# Design review: a minibinder against a Burkholderia DUF2591 protein

The binder covers a surface of a Burkholderia DUF2591 domain-containing protein where an exposed strand edge runs beside a helical patch of tryptophan and leucines. The target sequence may represent one domain of the protein. All structures and binding effects here are computed, and none has been measured.

Target sequence: MPPMRTDDLDSRELDYWTARALARDDLPIAFVALEPALVVTFSNGTAARMDARFAPSSRWADATDVLDRLIDVRSARDAHGTLSCVATFDADGTACAAREGHGSGPNLRTALLRAFVRARFGDEVEAMPGEPHVVRHGKLTRHEQGEPIPPHGPRDAEPEPNTIGSLPRQ

Starting minibinder, 86 residues: MKKIELPSSKEYFEEFEEIFEELLEDVDDNGEVNLYVFLYNDDGEDPEEVEIEISSGGRNKLNLLKLMALVEKLVEKGFDVDIYLD

Modelled complex:
């Protein structure tokens, strides 16, 4: 798959790379479902948090972790109606490694998320993988250890993609 | 906490005044949030700047979701907005 320009990210691809940008390189991140929305498990080294519907490109409520890292943003709209921003983010949540990114888009949320991804990964990113997977140290591991979680608990039928503990191998 | 002061010639800001006041009610006296709002006239005049200073606990105490929803509405109305968080 050819690489994508960060300024071209939209919808689930922007959501995907936003999640990748939130994760630390030394901690795994699991994409347990990719449709209709991302189901993502974030790790902090001692525990994991599953976001059953991670779609910051569609709603601010899913962008809280990005906003928690925001230090400043300057925005402007050009004569064509395209919004641009330059934003500075705390790369590690400690304000010790601030990084600047820029982004553009049809609205502030899109521009800001693109700036966030650019601050971490630069002007280009790889195409979003088409299958559930885990990323560790920036490298993709196919879902070999993420085989479907056996049914268990009260329902015991096929697990839903957004049910924590039902999909990703822990 | 400084109340938001909007230019008197910008009547459409009045429709946002309640939202601004609600945001300020969520803020305590620690830290600071600065909003710089710029309106560019069709005539090519200098942009009108509205500065909003919120003395608060900064990012940790302010409801950032409410702030971004407000800023997004301002940007949709044609303002340029800068945000600085402590």
């Amino acid at each position: 798959m050819p690489p994508m320009r960060t300024d071209d990210l939209d919808s689930r691809e922007l959501d995907y790379w936003t999640a990748r940008a939130l994760a630390r390189d030394d901690l795994p991140i699991a994409f347990v479902a990719l449709e209709p929305a991302l189901v993502v498990t974030f790790s902090n080294g001692t525990a994991a948090r599953m976001d059953a519907r991670f779609a910051p490109s569609s709603r601010w409520a899913d962008a809280t972790d990005v906003l928690d890292r925001l230090i400043d943003v300057r925005s402007a709209r050009d004569a064509h109606g395209t919004l641009s921003c330059v934003a500075t983010f705390d790369a590690d949540g400690t304000a010790c490694a601030a990084r600047e990114g820029h982004g553009s888009g049809p609205n502030l949320r899109t521009a800001l998320l693109r700036a966030f991804v650019r601050a971490r990964f630069g002007d280009e990113v790889e195409a979003m993988p088409g299958e559930p997977h885990v990323v560790r140290h920036g490298k993709l591991t196919r879902h070999e250890q993420g085989e479907p979680i056996p049914p268990h608990g009260p329902r015991d039928a096929e697990p839903e993609p957004n049910t924590i503990g039902s999909l990703p191998r822990q | 906490m400084k109340k938001i002061e909007l230019p008197s010639s910008k009547e459409y800001f009045e429709e946002f005044e309640e939202i601004f006041e609600e945001l300020l009610e969520d803020v305590d006296d620690n830290g600071e949030v600065n909003l710089y709002v710029f309106l560019y006239n069709d005539d090519g005049e200098d942009p009108e700047e509205v500065e909003i200073e919120i003395s608060s606990g900064g990012r940790n105490k302010l409801n950032l979701l409410k702030l971004m929803a407000l800023v997004e509405k301002l940007v949709e109305k044609g303002f340029d907005v800068d945000i600085y968080l402590d």

In the starting model, the binder's third strand (residues 80–84) and the following L85 run along target residues 70–77. Its second helix lies against the target's W60, A61, L67, L83 and L108, while binder R59 reaches the target backbone from a loop. Each design swaps binder residues in the parent sequence, meaning the best so far, and is compared with it.

## 1. V81A

V81A is predicted to be strongly deleterious. In the parent, this third-strand valine uses its backbone to hydrogen-bond with target S75. With alanine, the complex cannot be modelled reliably. Alanine has the same backbone groups, so the loss may reflect valine's preference for strands or its packing within the binder. The parent sequence stays.

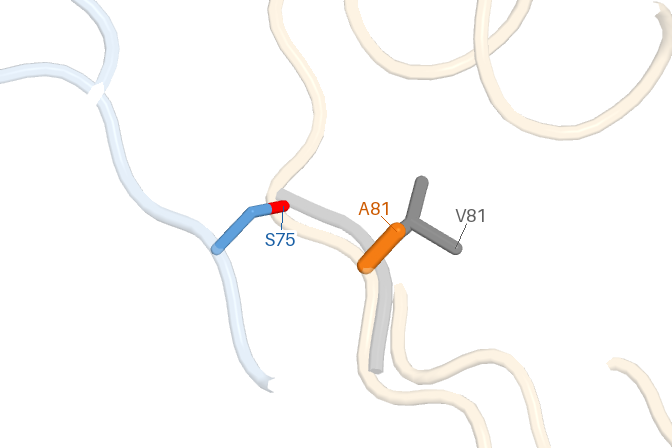
V81A beside target S75, with the old side chain in gray, the new one in orange and target residues in blue. These views use one predicted model apiece and draw its polar contacts as dashes; the description keeps to bonds found in a majority of the models.

## 2. R59K/E72S

The pair R59K/E72S is predicted to be neutral. Lysine keeps arginine's hydrogen bonds to the backbone of target D68 and L70, and also rests against D68. On the second helix, serine retains glutamate's hydrogen bond to target W60 but gives up the packing there and the salt bridge to target R109. Binder D82 also loses its bond to the target S75 backbone.

The salt bridge appears dispensable, although one swap could be offsetting the other. Neither is kept.

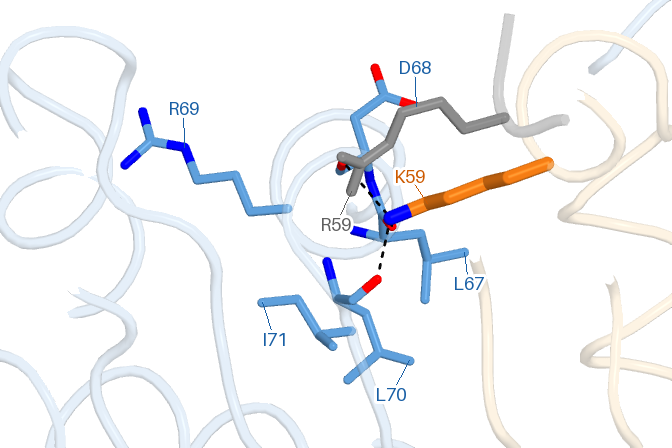
R59K near target L67, D68, R69, L70 and I71, with the old binder laid onto the new pose.

## 3. I83L

For I83L, the predicted effect is beneficial. Both residues pair backbones with target V73 from the third strand and press their side chains against it. Elsewhere, binder M68 loses touch with target L108, and binder D82 loses its bond to the target S75 backbone. These contacts do not explain the gain, though leucine's different branching may fit better. This design becomes the parent sequence.

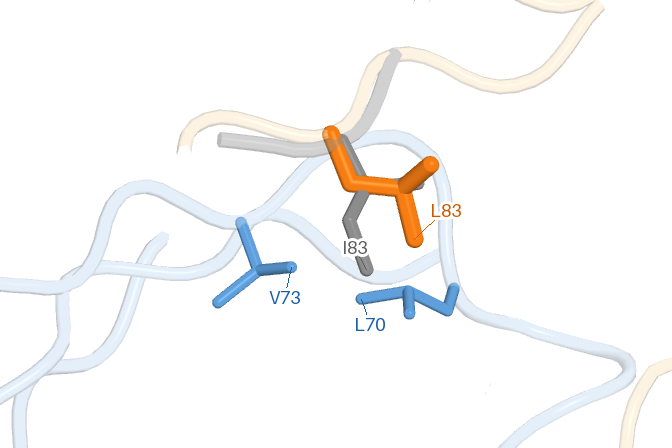
I83L with target L70 and V73.

## 4. V81N/L85K

Together, V81N/L85K are predicted to be highly deleterious. The parent's V81 bonds to target S75, while its L85, just beyond the strand, lies against target L70 and pairs with the backbone of target I71. Neither replacement holds a stable contact, and the binder adopts another pose.

Asparagine is a poor strand former, and lysine brings charge to a nonpolar contact, so either could be responsible. Both are dropped.

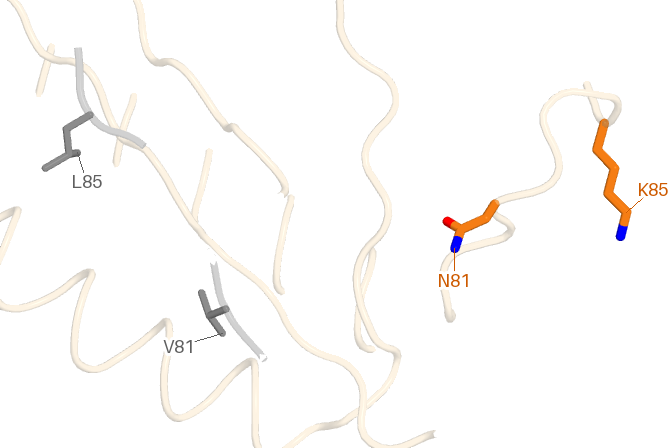
V81N/L85K with the old binder laid onto the new pose and no target residue close enough to draw.

## 5. R59I/M68Q

R59I/M68Q is predicted to be severely deleterious. In the current parent, R59 hydrogen-bonds to the backbone of target L67, D68 and L70, and M68 on the second helix nestles against target W60 and L67. The variant yields no trustworthy arrangement of the two chains.

Isoleucine's side chain cannot donate hydrogen bonds, and glutamine puts a polar amide against a hydrophobic patch. Their effects cannot be separated, and the parent is retained.

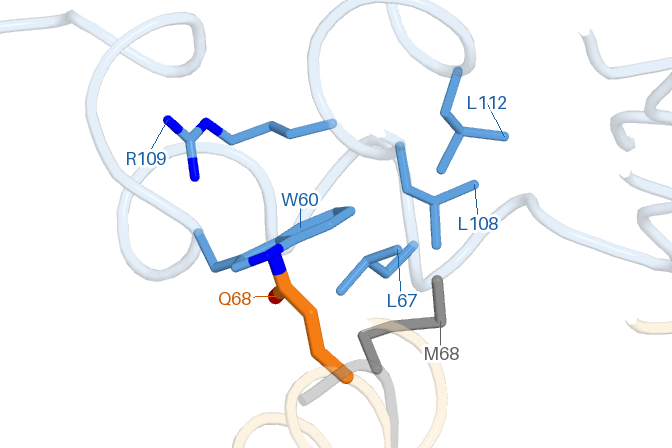
M68Q near target W60, L67, L108, R109 and L112, with the variant laid onto the earlier design's pose.

## 6. L64M/D82S

A neutral result is predicted for L64M/D82S. Methionine takes over leucine's contact with target L67 from the second helix, as might be expected of a similarly sized hydrophobic residue. On the strand, aspartate rests against target R74, whereas serine only grazes target V73 and R74. An acid beside that arginine seems unnecessary, at least in this pairing. The parent is unchanged.

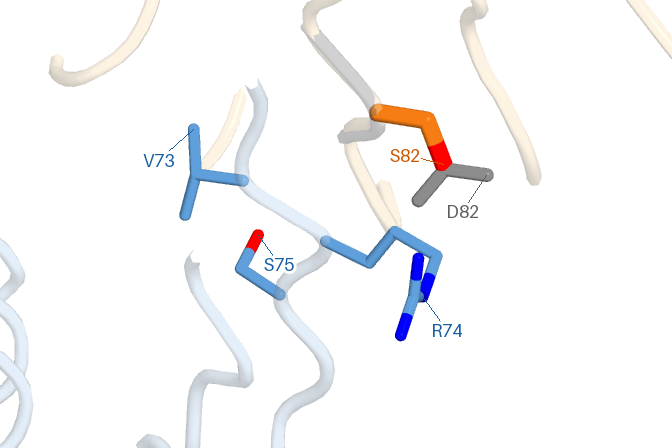
D82S alongside target V73, R74 and S75.

## 7. R59A

On its own, R59A is predicted to be strongly deleterious. Alanine loses the hydrogen bonds to the backbone of target L67, D68 and L70 and makes no lasting contact in their place. Binder M68 regains target L108, which does not make up the difference.

This swap isolates position 59. Since lysine is tolerated in design 2, the site probably needs a long, positively charged donor that can reach the backbone carbonyls at the end of the target helix. Arginine stays.

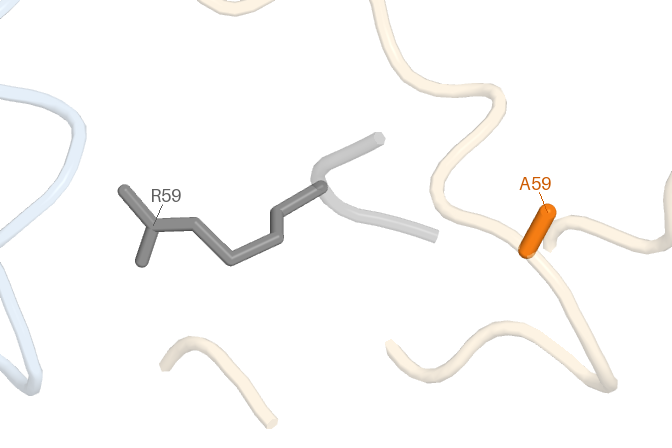
R59A with the old binder laid onto the new pose and no target residue near enough to show.

## 8. L65I/D82S

The swaps L65I/D82S are predicted to be beneficial. On the second helix, leucine touches target W60 and A61, and isoleucine keeps only W60. Serine 82 again trades aspartate's contact with target R74 for a light brush against V73 and R74.

The neighbouring contacts shift. Binder M68 gains target L70 and L108, and binder E72 leaves target W60 to hydrogen-bond with the target L108 backbone. Binder D80 loses its bond to the target R77 backbone. The helix may be settling more snugly into the hydrophobic patch. The neutral result with D82S in design 6 points toward L65I, but neither swap is tested alone. Both enter the parent sequence.

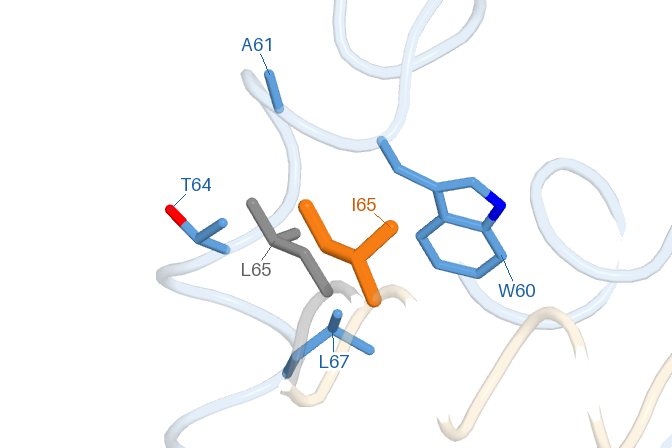
L65I with target W60, A61, T64 and L67.

## 9. L85M

L85M is predicted to be neutral. Methionine preserves both the side-chain contact with target L70 and the backbone pairing with target I71. A flexible hydrophobic chain apparently serves about as well as leucine, which remains in the parent.

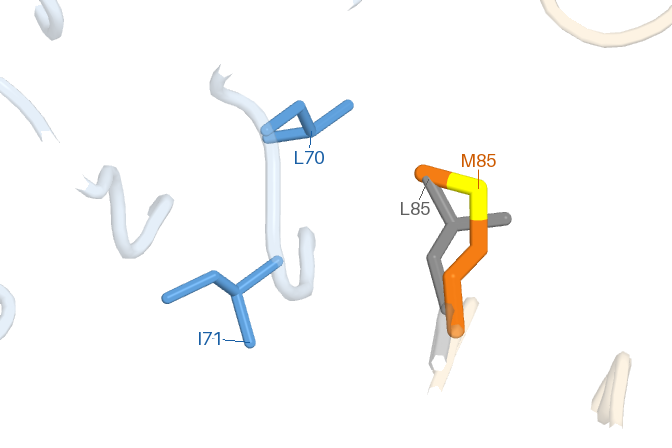
L85M next to target L70 and I71.

## 10. Y12K/D29P

The prediction for Y12K/D29P is beneficial. Position 12 lies in the binder's first helix and position 29 in a loop, and neither consistently touches the target before or after. The interface therefore offers no explanation. Proline might stiffen the loop, or lysine might suit the helix, but neither can be credited individually. Both are carried forward.

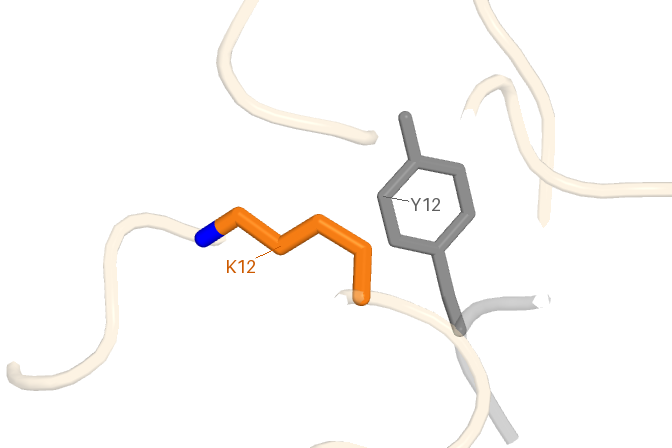
Y12K with the old binder laid onto the new pose and no target residue within drawing range.

## 11. L85M

In the updated parent sequence, L85M is again predicted to be neutral. Like leucine, methionine sits against target L70 and pairs with the target I71 backbone. The tolerance thus survives the swaps at positions 12 and 29, and leucine is kept.

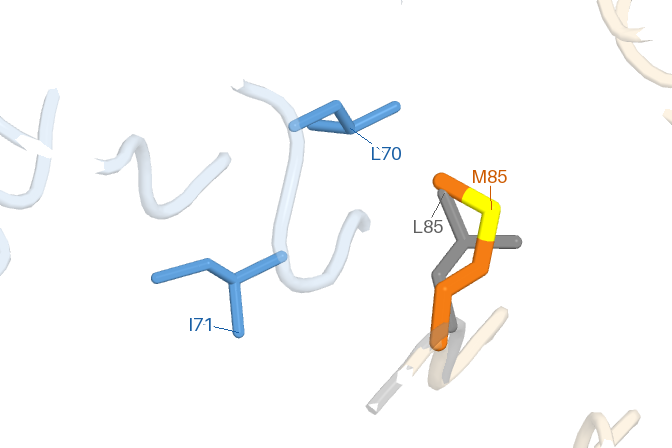
L85M in the updated parent, with target L70 and I71.

## 12. V81H

With V81H, the predicted effect is severely deleterious. Valine's backbone pairs with target S75, whereas the histidine variant has no dependable binding geometry. Small, polar and aromatic replacements have now all fared badly, although asparagine came with a second swap. A compact, β-branched hydrophobic residue may be what holds this strand in shape for pairing. Valine remains.

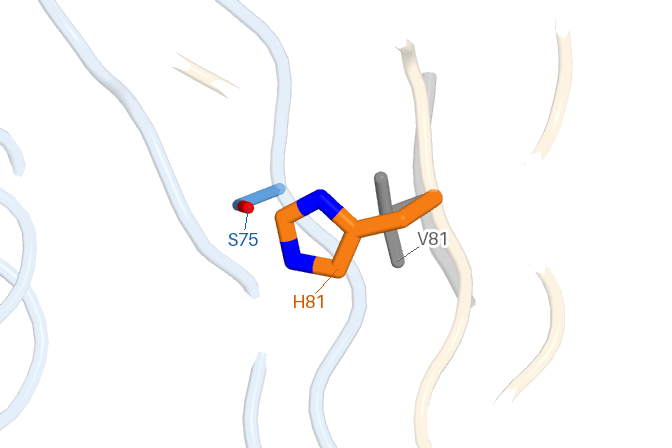
V81H beside target S75.

## 13. R59Q/E72L

R59Q/E72L is predicted to be deleterious by a wide margin. Glutamine loses arginine's bonds to the backbone of target L67, D68 and L70, and only skims target D72. In the parent, binder E72 contacts target L108 and bonds to its backbone. Leucine instead meets target W60, A61 and T64, in a changed pose.

The result fits a need for reach and charge at position 59, though the loss of glutamate's hydrogen bond may contribute. Neither swap is adopted.

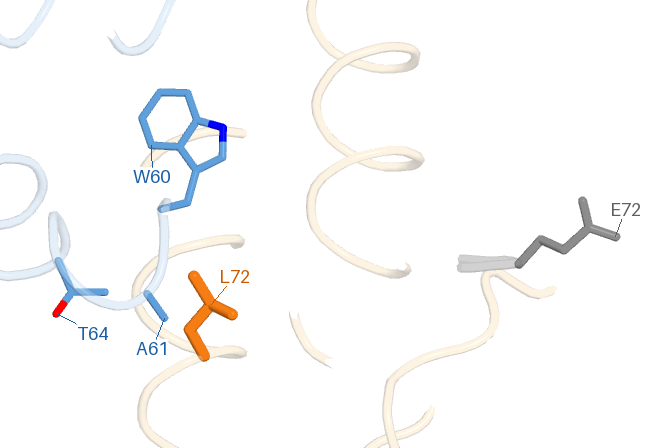
E72L near target W60, A61 and T64, with the old binder laid onto the new pose.

## 14. V75A/L83F

A strongly deleterious effect is predicted for V75A/L83F. Binder V75, on the second helix, fits against target S75, A76, R77 and L83. Alanine gives up that packing and makes just a backbone hydrogen bond to R77. At binder position 83, phenylalanine keeps the pairing and packing with target V73 and also reaches target L70. Binder V81 adds a bond to target S75, and binder S82 now lies against target R74.

The added contacts do not rescue the design. Alanine may leave a cavity, or the ring may crowd the interface. The parent stands.

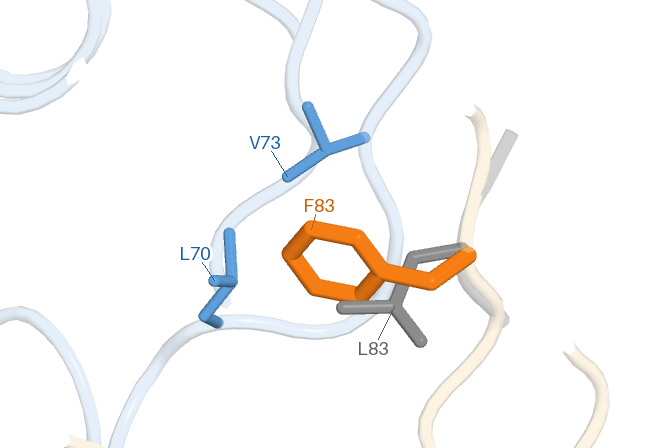
L83F with target L70 and V73.

## 15. L85A

L85A is predicted to be deleterious. The backbone still pairs with target I71, but alanine is too short to touch target L70. Together with the tolerance of methionine, this suggests that hydrophobic packing here adds to what the backbone provides. The swap is not kept.

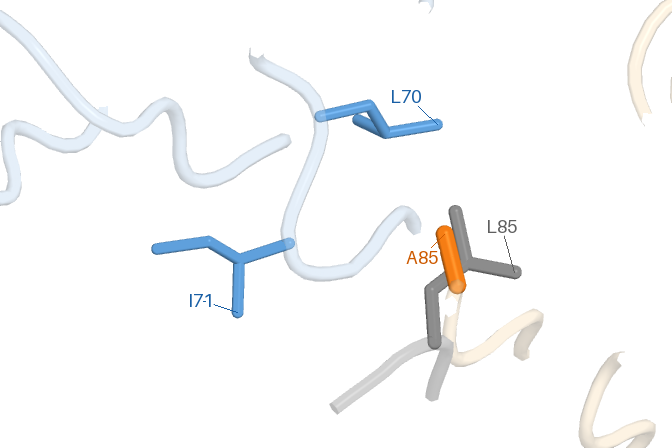
L85A next to target L70 and I71.

## The final binder and what the target favors

The best overall is design 10, which carries Y12K/D29P/L65I/D82S/I83L. It is predicted to be a large improvement on the start, with a confidently modelled interface.

Final sequence: MKKIELPSSKEKFEEFEEIFEELLEDVDPNGEVNLYVFLYNDDGEDPEEVEIEISSGGRNKLNLIKLMALVEKLVEKGFDVSLYLD

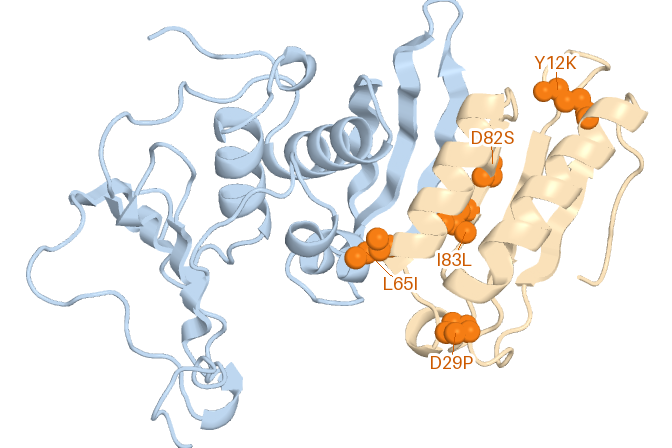
The final complex, with the target in pale blue, the binder in pale orange and side chains that differ from the start as orange spheres.

The predictions favor a binder strand that pairs with target I71, V73 and S75 through binder positions 85, 83 and 81. They prefer valine at 81, leucine over isoleucine at 83, and leucine or methionine at 85 to cover target L70. Binder position 59 appears to need arginine, or possibly lysine, to reach the target backbone around D68 and L70.

On the second helix, the favored design sets hydrophobic L64, I65, M68 and V71 against the target's W60, L67, L70 and L108, with binder V75 against target residues 75–77 and L83. Binder E72 bonds to the target L108 backbone, although serine is tolerated there in an earlier pairing. Binder position 82 does not seem to need a charge.

The predictions argue against replacing binder V81, removing the long basic side chain at 59, or shrinking 85 to alanine. Glutamine at 68, leucine at 72, alanine at 75, phenylalanine at 83 and lysine at 85 also call for caution, though each appears only within a deleterious pair.